# Engineering an antibody Fv against a PadR family regulator

The target is a DNA-binding PadR family transcriptional regulator from Nonomuraea fuscirosea.

Target sequence: MARGNQELSRCADVALLVLISLAEGQKHGYRMIGDIEEFSGTSLEPGTLYGKLMRLAEDGLIEAVQSVERHRPYRITEAGRDALREQLDLLRRIERAGVDRVALKPA

Starting Fv, numbered sequentially along each chain: VH: QVQLVQSGAEVKKPGASVKVSCKASGYTKEFDSMHWVRQAPGQGLEWMGRIMVEIDLTKYAPRLQDRVTMTRDTSTSTVYMELSSLRSEDTAVYYCARSLYSIEDPDNALKYWGQGTTVTVSS VL: DVVMTQSPLSLPVTLGQPASISCKSSQSLVDSDGNTYLNWFQQRPGQSPRRLIYKVSNRASGVPDRFSGSGSGTDFTLKISRVEAEDVGVYYCMQSLQGPYTFGQGTRLEIK

Predicted complex (target, then binder):
């Protein structure tokens, strides 16, 4: 993707990417940054990831896992999985409409 | 208590490389990022890049990405910044600055600073 | 890169008087989490920078309450309600929304 798609490249919702990462399995925040960059190419700053984690936890979509370790991992809740499924269904519909229409011939 | 101690002043010739160290002490939170910021004489602050220490993940300022390398040695809690192909305009004080994040303390961007390392590039 | 523009670049102030420093960003610093990632730093003569304000208006630990930050979107202000001798130095705004992190040019505060 060239520099000319900067607005489109910023359309990815970081909250969605966090839910996708945690749907794979619970993990620490720093592991989420690596995972999200790998599967989406989105580079996250720790501060912005952190703001998103707090918001998602407040909304009940993720939660900190009790741990004997110094740092607690996070996991997706059932409400979070439901929200993720809804967003993925929407994206699938958007993707299909886009693919179908980009193939149309000019009038 | 977090402290950052940097290596001593360096004098280099154009075309050489310099490697500055920053040793951290104190508590490590969920995220531990070490940043490098430089300041040329009489000038403002320029962010050079950062390394996320736990996962060895770097990001560099585009202006410097061809010449800067950041590495870490977790056994000594030390981060290194190496700048190659030095020019006279690289003369500056180089600071390390640390960001530590946790859910209990969510925004500590560049909260802790080292004392600075003067690098002089002269013919 | 996000460009950060400060004004004024030089600010002579009489002791005890207020001071105000403006910072403008070339794009919004608001993230979808509702936070705005604008920071203020102070650098006293001969010292390393010190963080004063984060997320527009939150004072860092140990920062006197005469320092306050405000603003939204792309326009931000650092205010010092009554300037003291120890406030001499250079003040920088910085965005931490996206890399590369970028600083304003600095505002030199001096006692006249």
């Amino acid at each position: 993707m060239a520099r000319g798609n900067q607005e489109l490249s910023r359309c990815a919702d970081v909250a969605l990417l966090v839910l996708i990462s945690l749907a794979e399995g619970q993990k620490h925040g720093y592991r989420m940054i690596g995972d999200i960059e790998e599967f989406s190419g989105t580079s996250l700053e720790p501060g912005t990831l952190y703001g998103k984690l707090m918001r998602l936890a407040e909304d009940g979509l993720i939660e900190a896992v009790q741990s004997v370790e110094r740092h607690r991992p996070y996991r997706i809740t059932e409400a979070g999985r439901d929200a993720l499924r809804e967003q993925l269904d929407l994206l699938r519909r958007i993707e299909r409409a886009g693919v179908d229409r980009v193939a149309l011939k000019p009038a | 208590q977090v402290q950052l101690v940097q290596s001593g002043a360096e004098v280099k010739k154009p075309g050489a490389s310099v490697k500055v160290s920053c040793k951290a002490s104190g508590y490590t939170k969920e995220f531990d990022s070490m940043h490098w910021v430089r300041q040329a004489p009489g000038q403002g602050l320029e962010w050079m890049g950062r390394i996320m220490v736990e996962i060895d993940l770097t990001k560099y300022a585009p202006r410097l990405q061809d010449r800067v390398t950041m590495t870490r040695d977790t056994s000594t809690s030390t981060v290194y910044m190496e700048l190659s192909s030095l020019r006279s305009e690289d003369t500056a004080v180089y600071y390390c600055a640390r960001s530590l994040y946790s859910i209990e303390d969510p925004d500590n961007a560049l909260k802790y600073w080292g004392q600075g390392t003067t690098v002089t590039v002269s013919s | 890169d996000v460009v950060m523009t400060q004004s004024p670049l030089s600010l002579p102030v009489t002791l005890g008087q207020p001071a105000s420093i403006s910072c403008k960003s070339s794009q919004s610093l608001v993230d979808s989490d509702g936070n705005t990632y604008l920071n203020w730093f102070q650098q006293r003569p001969g010292q390393s920078p010190r963080r004063l304000i984060y997320k527009v208006s939150n004072r860092a630990s140990g920062v006197p309450d005469r320092f306050s930050g405000s603003g939204s979107g792309t326009d931000f202000t650092l205010k010092i309600s009554r300037v003291e001798a120890e406030d001499v130095g250079v003040y920088y705004c910085m965005q931490s929304l996206q890399g590369p992190y970028t600083f304003g040019q600095g505002t030199r505060l001096e006692i006249k």

Every structure described here, and every gain, loss or lack of effect, is a computational estimate rather than a measurement.

## Variant 1

Heavy S33R, heavy S102G and light Y101A together reduce predicted binding sharply. The two serines only graze target P46 and Y50, whereas light Y101 lies against target E45 and hydrogen bonds to it. Alanine cannot supply that bond, and arginine may crowd the interface, but the variant yields no reliable bound structure in which to check either idea. The starting design remains the parent sequence.

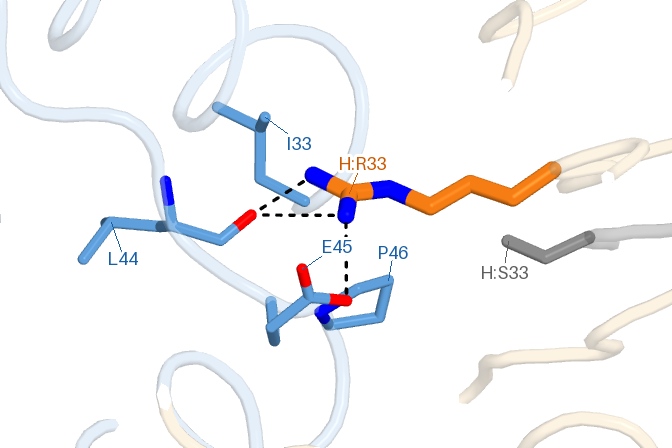
Heavy S33R near target I33, L44, E45 and P46, with the old side chain gray, the new one orange and target residues blue. In every panel, a dashed line is a polar contact in that particular model; only those that persist from model to model count as bonds in the text.

## Variant 2

With heavy I103E and P106Y, both in CDR-H3, predicted affinity increases. Heavy I103 rests against target Y50, M54 and Y74. Glutamate keeps the M54 contact while forming a salt bridge with target R72 and a hydrogen bond to target Y74, so it appears to suit the polar edge of this patch. At heavy 106, tyrosine retains proline's contacts with target Y50 and M54 and also covers G51, where the absence of a side chain leaves room for a ring.

Although heavy K29 loses a backbone hydrogen bond to target H71, both changes enter the parent sequence.

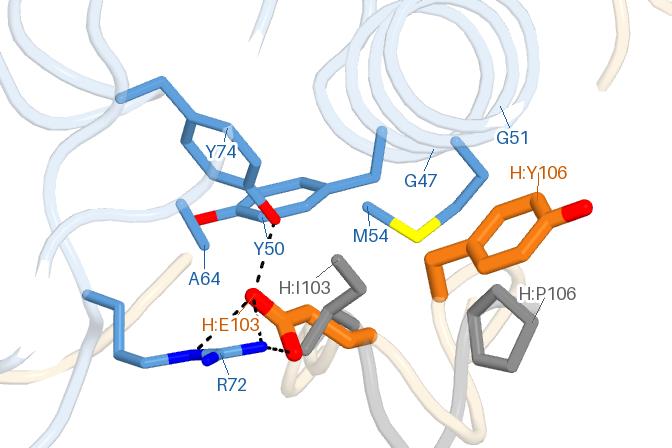
Heavy I103E and P106Y beside target Y50, G51, M54, R72 and Y74.

## Variant 3

The combination of heavy I55F, L57R and Y101F ranks lower than the parent sequence and is set aside. Heavy F55 touches target R31 as well as Y30, heavy R57 turns a packing contact with target E37 into a salt bridge, and heavy F101 preserves the tyrosine's contacts. These apparent gains leave the decline unexplained.

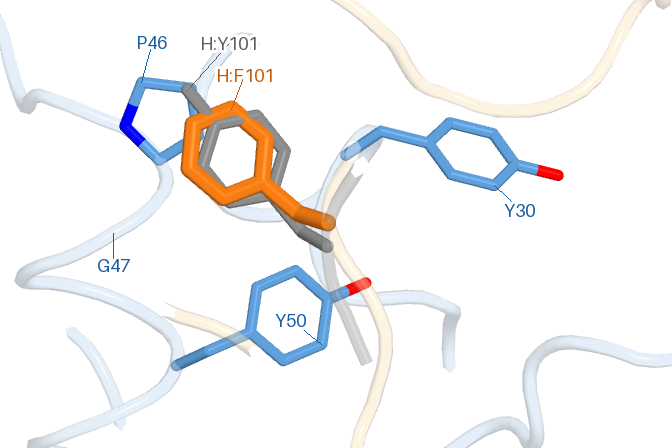
Heavy Y101F with target Y30, P46, G47 and Y50.

## Variant 4

For heavy D32T and M52Y, the predicted effect is negative, and neither is kept. Heavy D32 has only a glancing contact with target R70 to lose. Heavy M52, in CDR-H2, fits against target Y30, I33 and P46; tyrosine gives up Y30 and hydrogen bonds to the backbone of target L44. CDR-H1 gains contacts, but the salt bridge from heavy R50 to target E45 disappears, as does the packing of heavy L57 against target E37. The bulky ring may be displacing its neighbors.

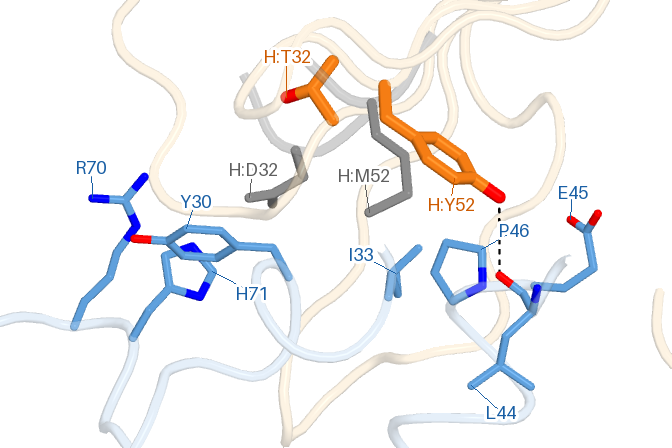
Heavy M52Y and D32T with target Y30, I33, L44, P46 and R70.

## Variant 5

Heavy D32S, light S32G and light D33S leave predicted binding essentially unchanged. Glycine removes the hydrogen bond from light S32 to target K52. Light S33 bonds to the backbone of target G51 and K52, replacing a bond to target R55, while heavy 32 loses only a marginal contact. Gains and losses plausibly cancel, and the parent sequence stands.

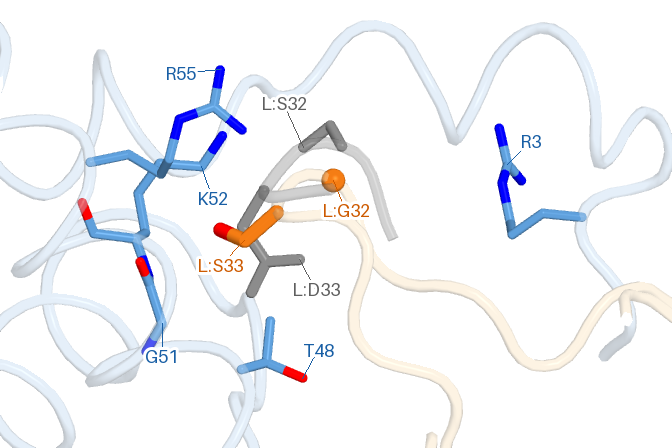
Light D33S and S32G near target G51, K52 and R55.

## Variant 6

Introducing heavy E30Y and light V30D has a neutral predicted effect. In this parent sequence, heavy E30 merely brushes target R70, and tyrosine does little more with target R70 and H71. Light 30 has no lasting contact as either residue. With so little engaged, a similar rank is reasonable; neither change is adopted.

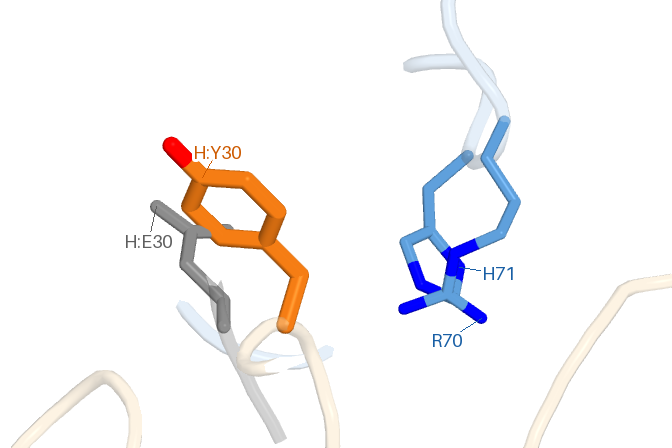
Heavy E30Y beside target R70 and H71.

## Variant 7

When heavy Y106M is combined with light G99L and Y101L, predicted affinity decreases. Heavy M106 holds target Y50 but releases G51 and M54. Light L101 loses both the packing and the hydrogen bond to target E45. Light L99 now reaches that glutamate, but has no polar group to offer it. Losing the two tyrosines probably outweighs the gains, which include a salt bridge from heavy E30 to target R70. The parent sequence is retained.

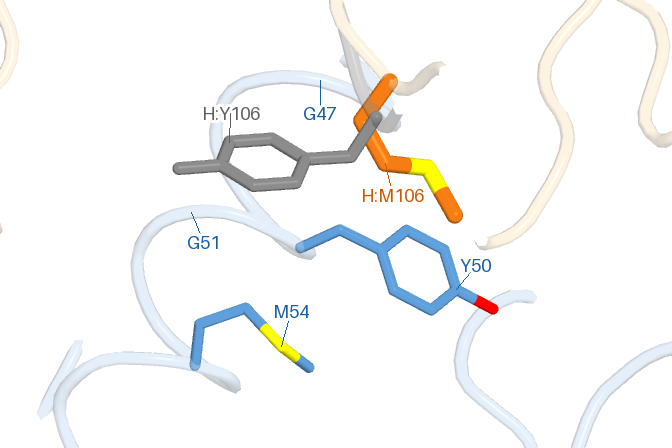
Heavy Y106M with target G47, Y50, G51 and M54.

## Variant 8

Heavy E54D and I55L reduce predicted binding and are discarded. Both original CDR-H2 residues lean on target Y30. Leucine maintains that contact and adds target I33, but aspartate, one methylene shorter than glutamate, no longer engages the target. Lost reach is a plausible cause, although the altered branching at heavy 55 could also matter.

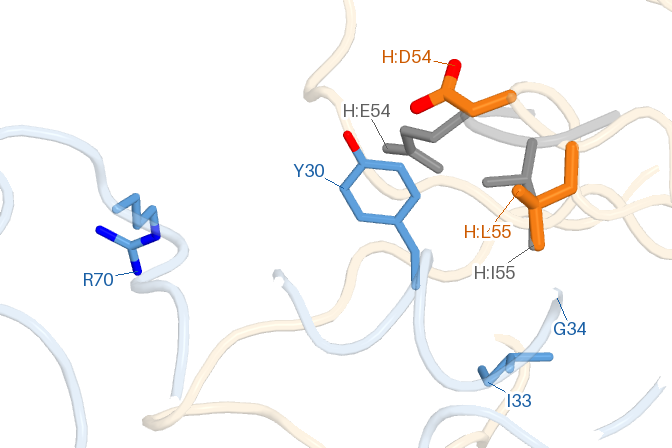
Heavy I55L and E54D near target Y30, I33, G34 and R70.

## Variant 9

Pairing heavy R50T with light G99K gives a design that ranks lower. The salt bridge to target E45 passes from heavy R50 to light K99, and heavy T50 makes no stable contact. New polar contacts form elsewhere, but heavy M52, L57 and Y101 lose their packing against target P46, E37 and G47, respectively. Relocating the charge seems not to preserve the surrounding fit, and the pair is dropped.

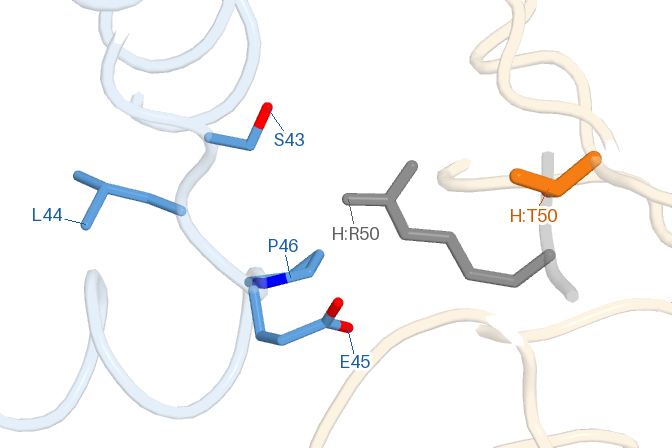
Heavy R50T with target S43, L44, E45 and P46.

## Variant 10

With heavy T28Q and M52Y, the predicted effect is strongly negative, so the parent sequence stays. Heavy 28 loses a faint contact with target R70. As in variant 4, heavy Y52 trades target Y30 for the L44 backbone, and the heavy R50 salt bridge breaks. Here heavy Y106 also leaves target M54. The repetition casts suspicion on tyrosine at heavy 52, though neither variant tests it alone.

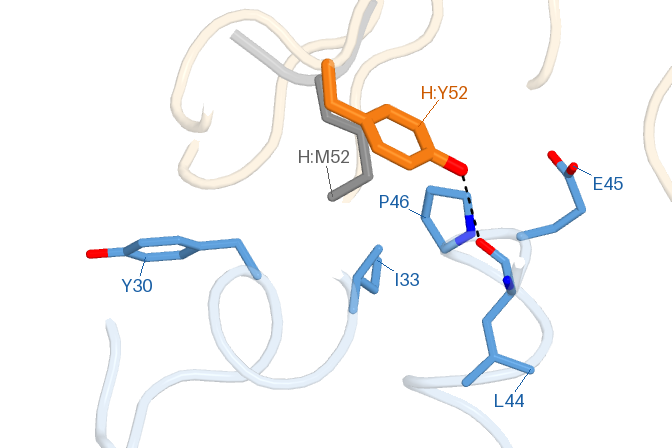
Heavy M52Y among target Y30, I33, L44, E45 and P46.

## Variant 11

After heavy I55P and light D33S, predicted binding is reduced. Proline still meets target Y30, but light S33 only skims target G51, K52 and R55, all of which aspartate engages. The serine's hydrogen bonds from variant 5 do not recur. Either this looser contact or proline's constraint on CDR-H2 could be responsible, and neither change is carried forward.

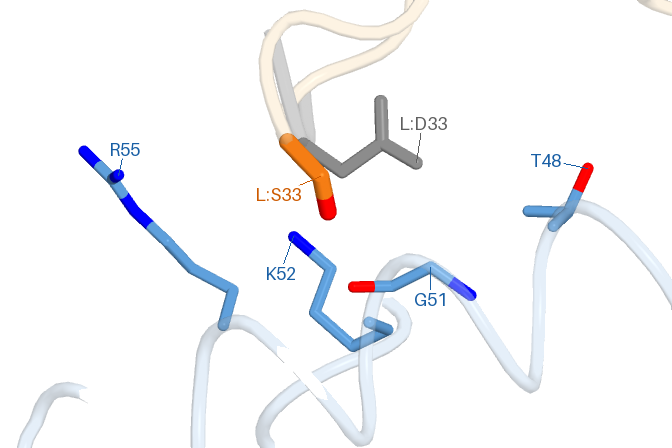
Light D33S near target T48, G51, K52 and R55.

## Variant 12

Heavy R50Q with light D31Y and G34P ranks about level with the parent sequence, which is kept. Glutamine replaces the salt bridge to target E45 with a hydrogen bond, suggesting that a positive charge at heavy 50 is dispensable. Light Y31 settles against target T48, which aspartate hardly reaches, and light 34 stays at the fringe near target R55.

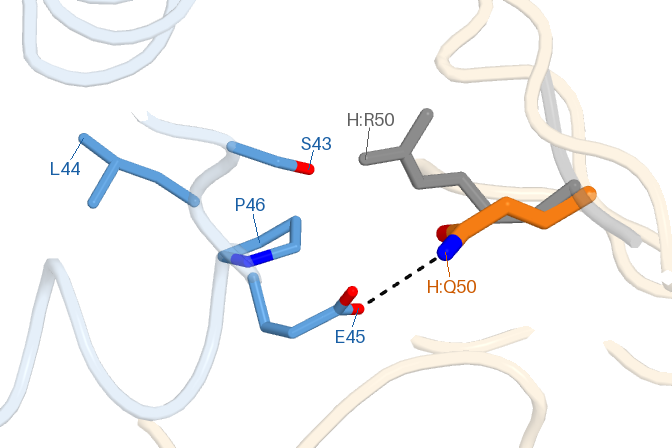
Heavy R50Q beside target S43, L44, E45 and P46.

## Variant 13

Heavy E103V and Y106W decrease predicted affinity. Valine is short and nonpolar, and it forfeits the salt bridge to target R72, the hydrogen bond to Y74 and the packing against M54. Tryptophan covers target Y50 and G51 but, despite its size, also misses M54. These losses likely account for the result, and heavy E103 and Y106 remain.

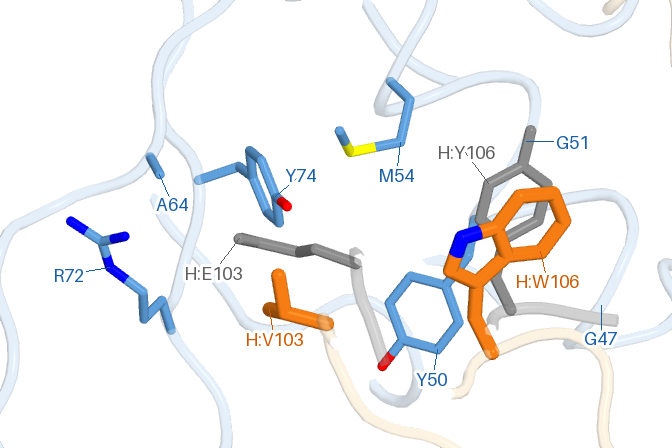
Heavy Y106W and E103V with target Y50, G51, M54, R72 and Y74.

## Variant 14

Combining heavy L100V, heavy E103V and light L97D reduces predicted binding greatly, and all three are rejected. In the parent sequence, heavy L100 has no persistent target contact and light L97 grazes target T48. No dependable complex emerges for the variant. Removing the heavy E103 carboxylate probably hurts again, but the contacts cannot explain the larger drop.

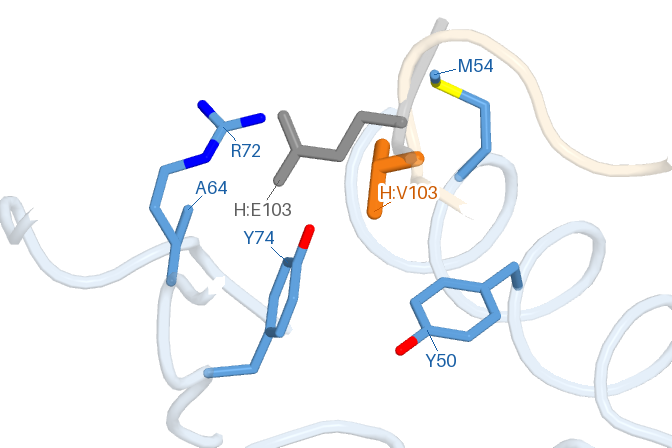
Heavy E103V near target Y50, M54, R72 and Y74.

## Variant 15

For heavy M52I, light Y37H and light G99Y, the predicted effect is positive, and all three join the parent sequence. In CDR-L3, light Y99 lays a ring against target S43 and E45, where glycine offers almost nothing. The other changes shed contacts: heavy I52 keeps only target I33, and light H37 draws back from target G47 and T48.

Heavy R50 loses its salt bridge to target E45, but heavy Y101 now hydrogen bonds to that residue, and light D33 pairs with the charge of target K52. The added ring and reorganized polar contacts may together outweigh the losses.

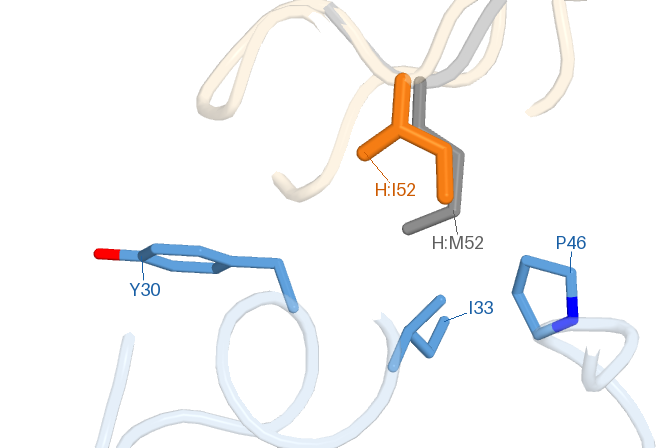
Heavy M52I with target Y30, I33 and P46.

## Variant 16

Heavy F31V and light S96Y improve predicted binding and are both retained. In CDR-H1, valine keeps phenylalanine's contacts with target Y30, P46 and Y50, giving up I33. Neighboring heavy E30 gains a hydrogen bond to the backbone of target G29, and heavy E103 now rests against target Y50. The smaller side chain may let the loop sit closer. Light 96 scarcely contacts target E45 before or after, although an indirect contribution is possible.

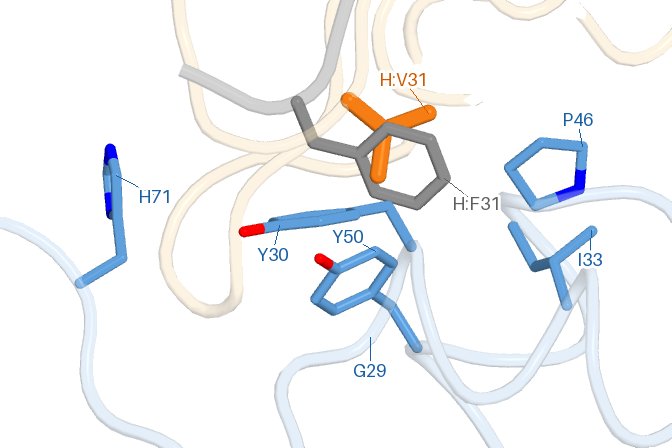
Heavy F31V among target G29, Y30, I33, P46 and Y50.

## Variant 17

With heavy E30Y and light S32W, the design ranks lower and is not adopted. Heavy E30 by now hydrogen bonds to target H28, Y50 and the G29 backbone. Tyrosine loses this network, and heavy V31 slips off target P46 and Y50. Light W32 exchanges a hydrogen bond to target K52 for packing against target A12 and D13. Either change may contribute, but the contrast with variant 6 suggests that replacing heavy E30 becomes costly once it is engaged.

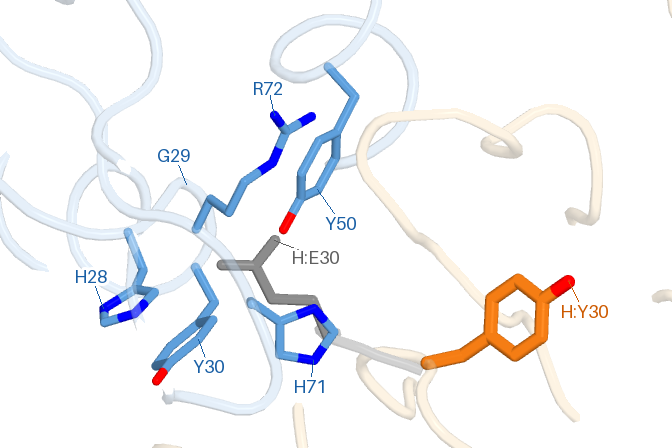
Heavy E30Y near target H28, G29, Y30, Y50 and H71.

## The resulting design

Variant 16 is the best design overall and ranks far higher than the start, with a confidently predicted interface. It carries heavy F31V, M52I, I103E and P106Y, and light Y37H, S96Y and G99Y.

Final sequence: VH: QVQLVQSGAEVKKPGASVKVSCKASGYTKEVDSMHWVRQAPGQGLEWMGRIIVEIDLTKYAPRLQDRVTMTRDTSTSTVYMELSSLRSEDTAVYYCARSLYSEEDYDNALKYWGQGTTVTVSS VL: DVVMTQSPLSLPVTLGQPASISCKSSQSLVDSDGNTHLNWFQQRPGQSPRRLIYKVSNRASGVPDRFSGSGSGTDFTLKISRVEAEDVGVYYCMQYLQYPYTFGQGTRLEIK

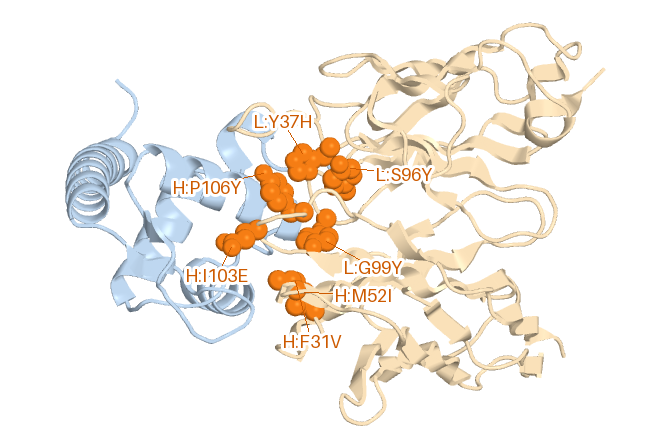
The final complex, with the target pale blue, the binder pale orange and side chains that differ from the start as orange spheres.

## What the target asks of a binder

The predictions favor aromatic packing along the target helix that bears P46, G47, Y50, G51 and M54, supplied by tyrosines at heavy 101 and 106. They also favor acidic side chains around it: heavy E103 for target R72 and Y74, heavy E30 for target H28, G29 and Y50, and light D33 for target K52.

Target E45 is best served by tyrosines, with light Y99 providing surface and heavy Y101 and light Y101 donating hydrogen bonds. Around target Y30 and I33, the preferred set is compact and branched, namely heavy V31, I52 and I55, supported by the reach of heavy E54.

Because changes come in groups, the cautions are inferences. The predictions discourage tyrosine at heavy 52, valine at heavy 103, methionine or tryptophan at heavy 106, aliphatic residues at light 101, and replacing heavy I55 or an engaged heavy E30. An added salt bridge or a larger ring is no guarantee of higher predicted affinity, so each should be judged alongside the neighboring contacts it preserves or disturbs.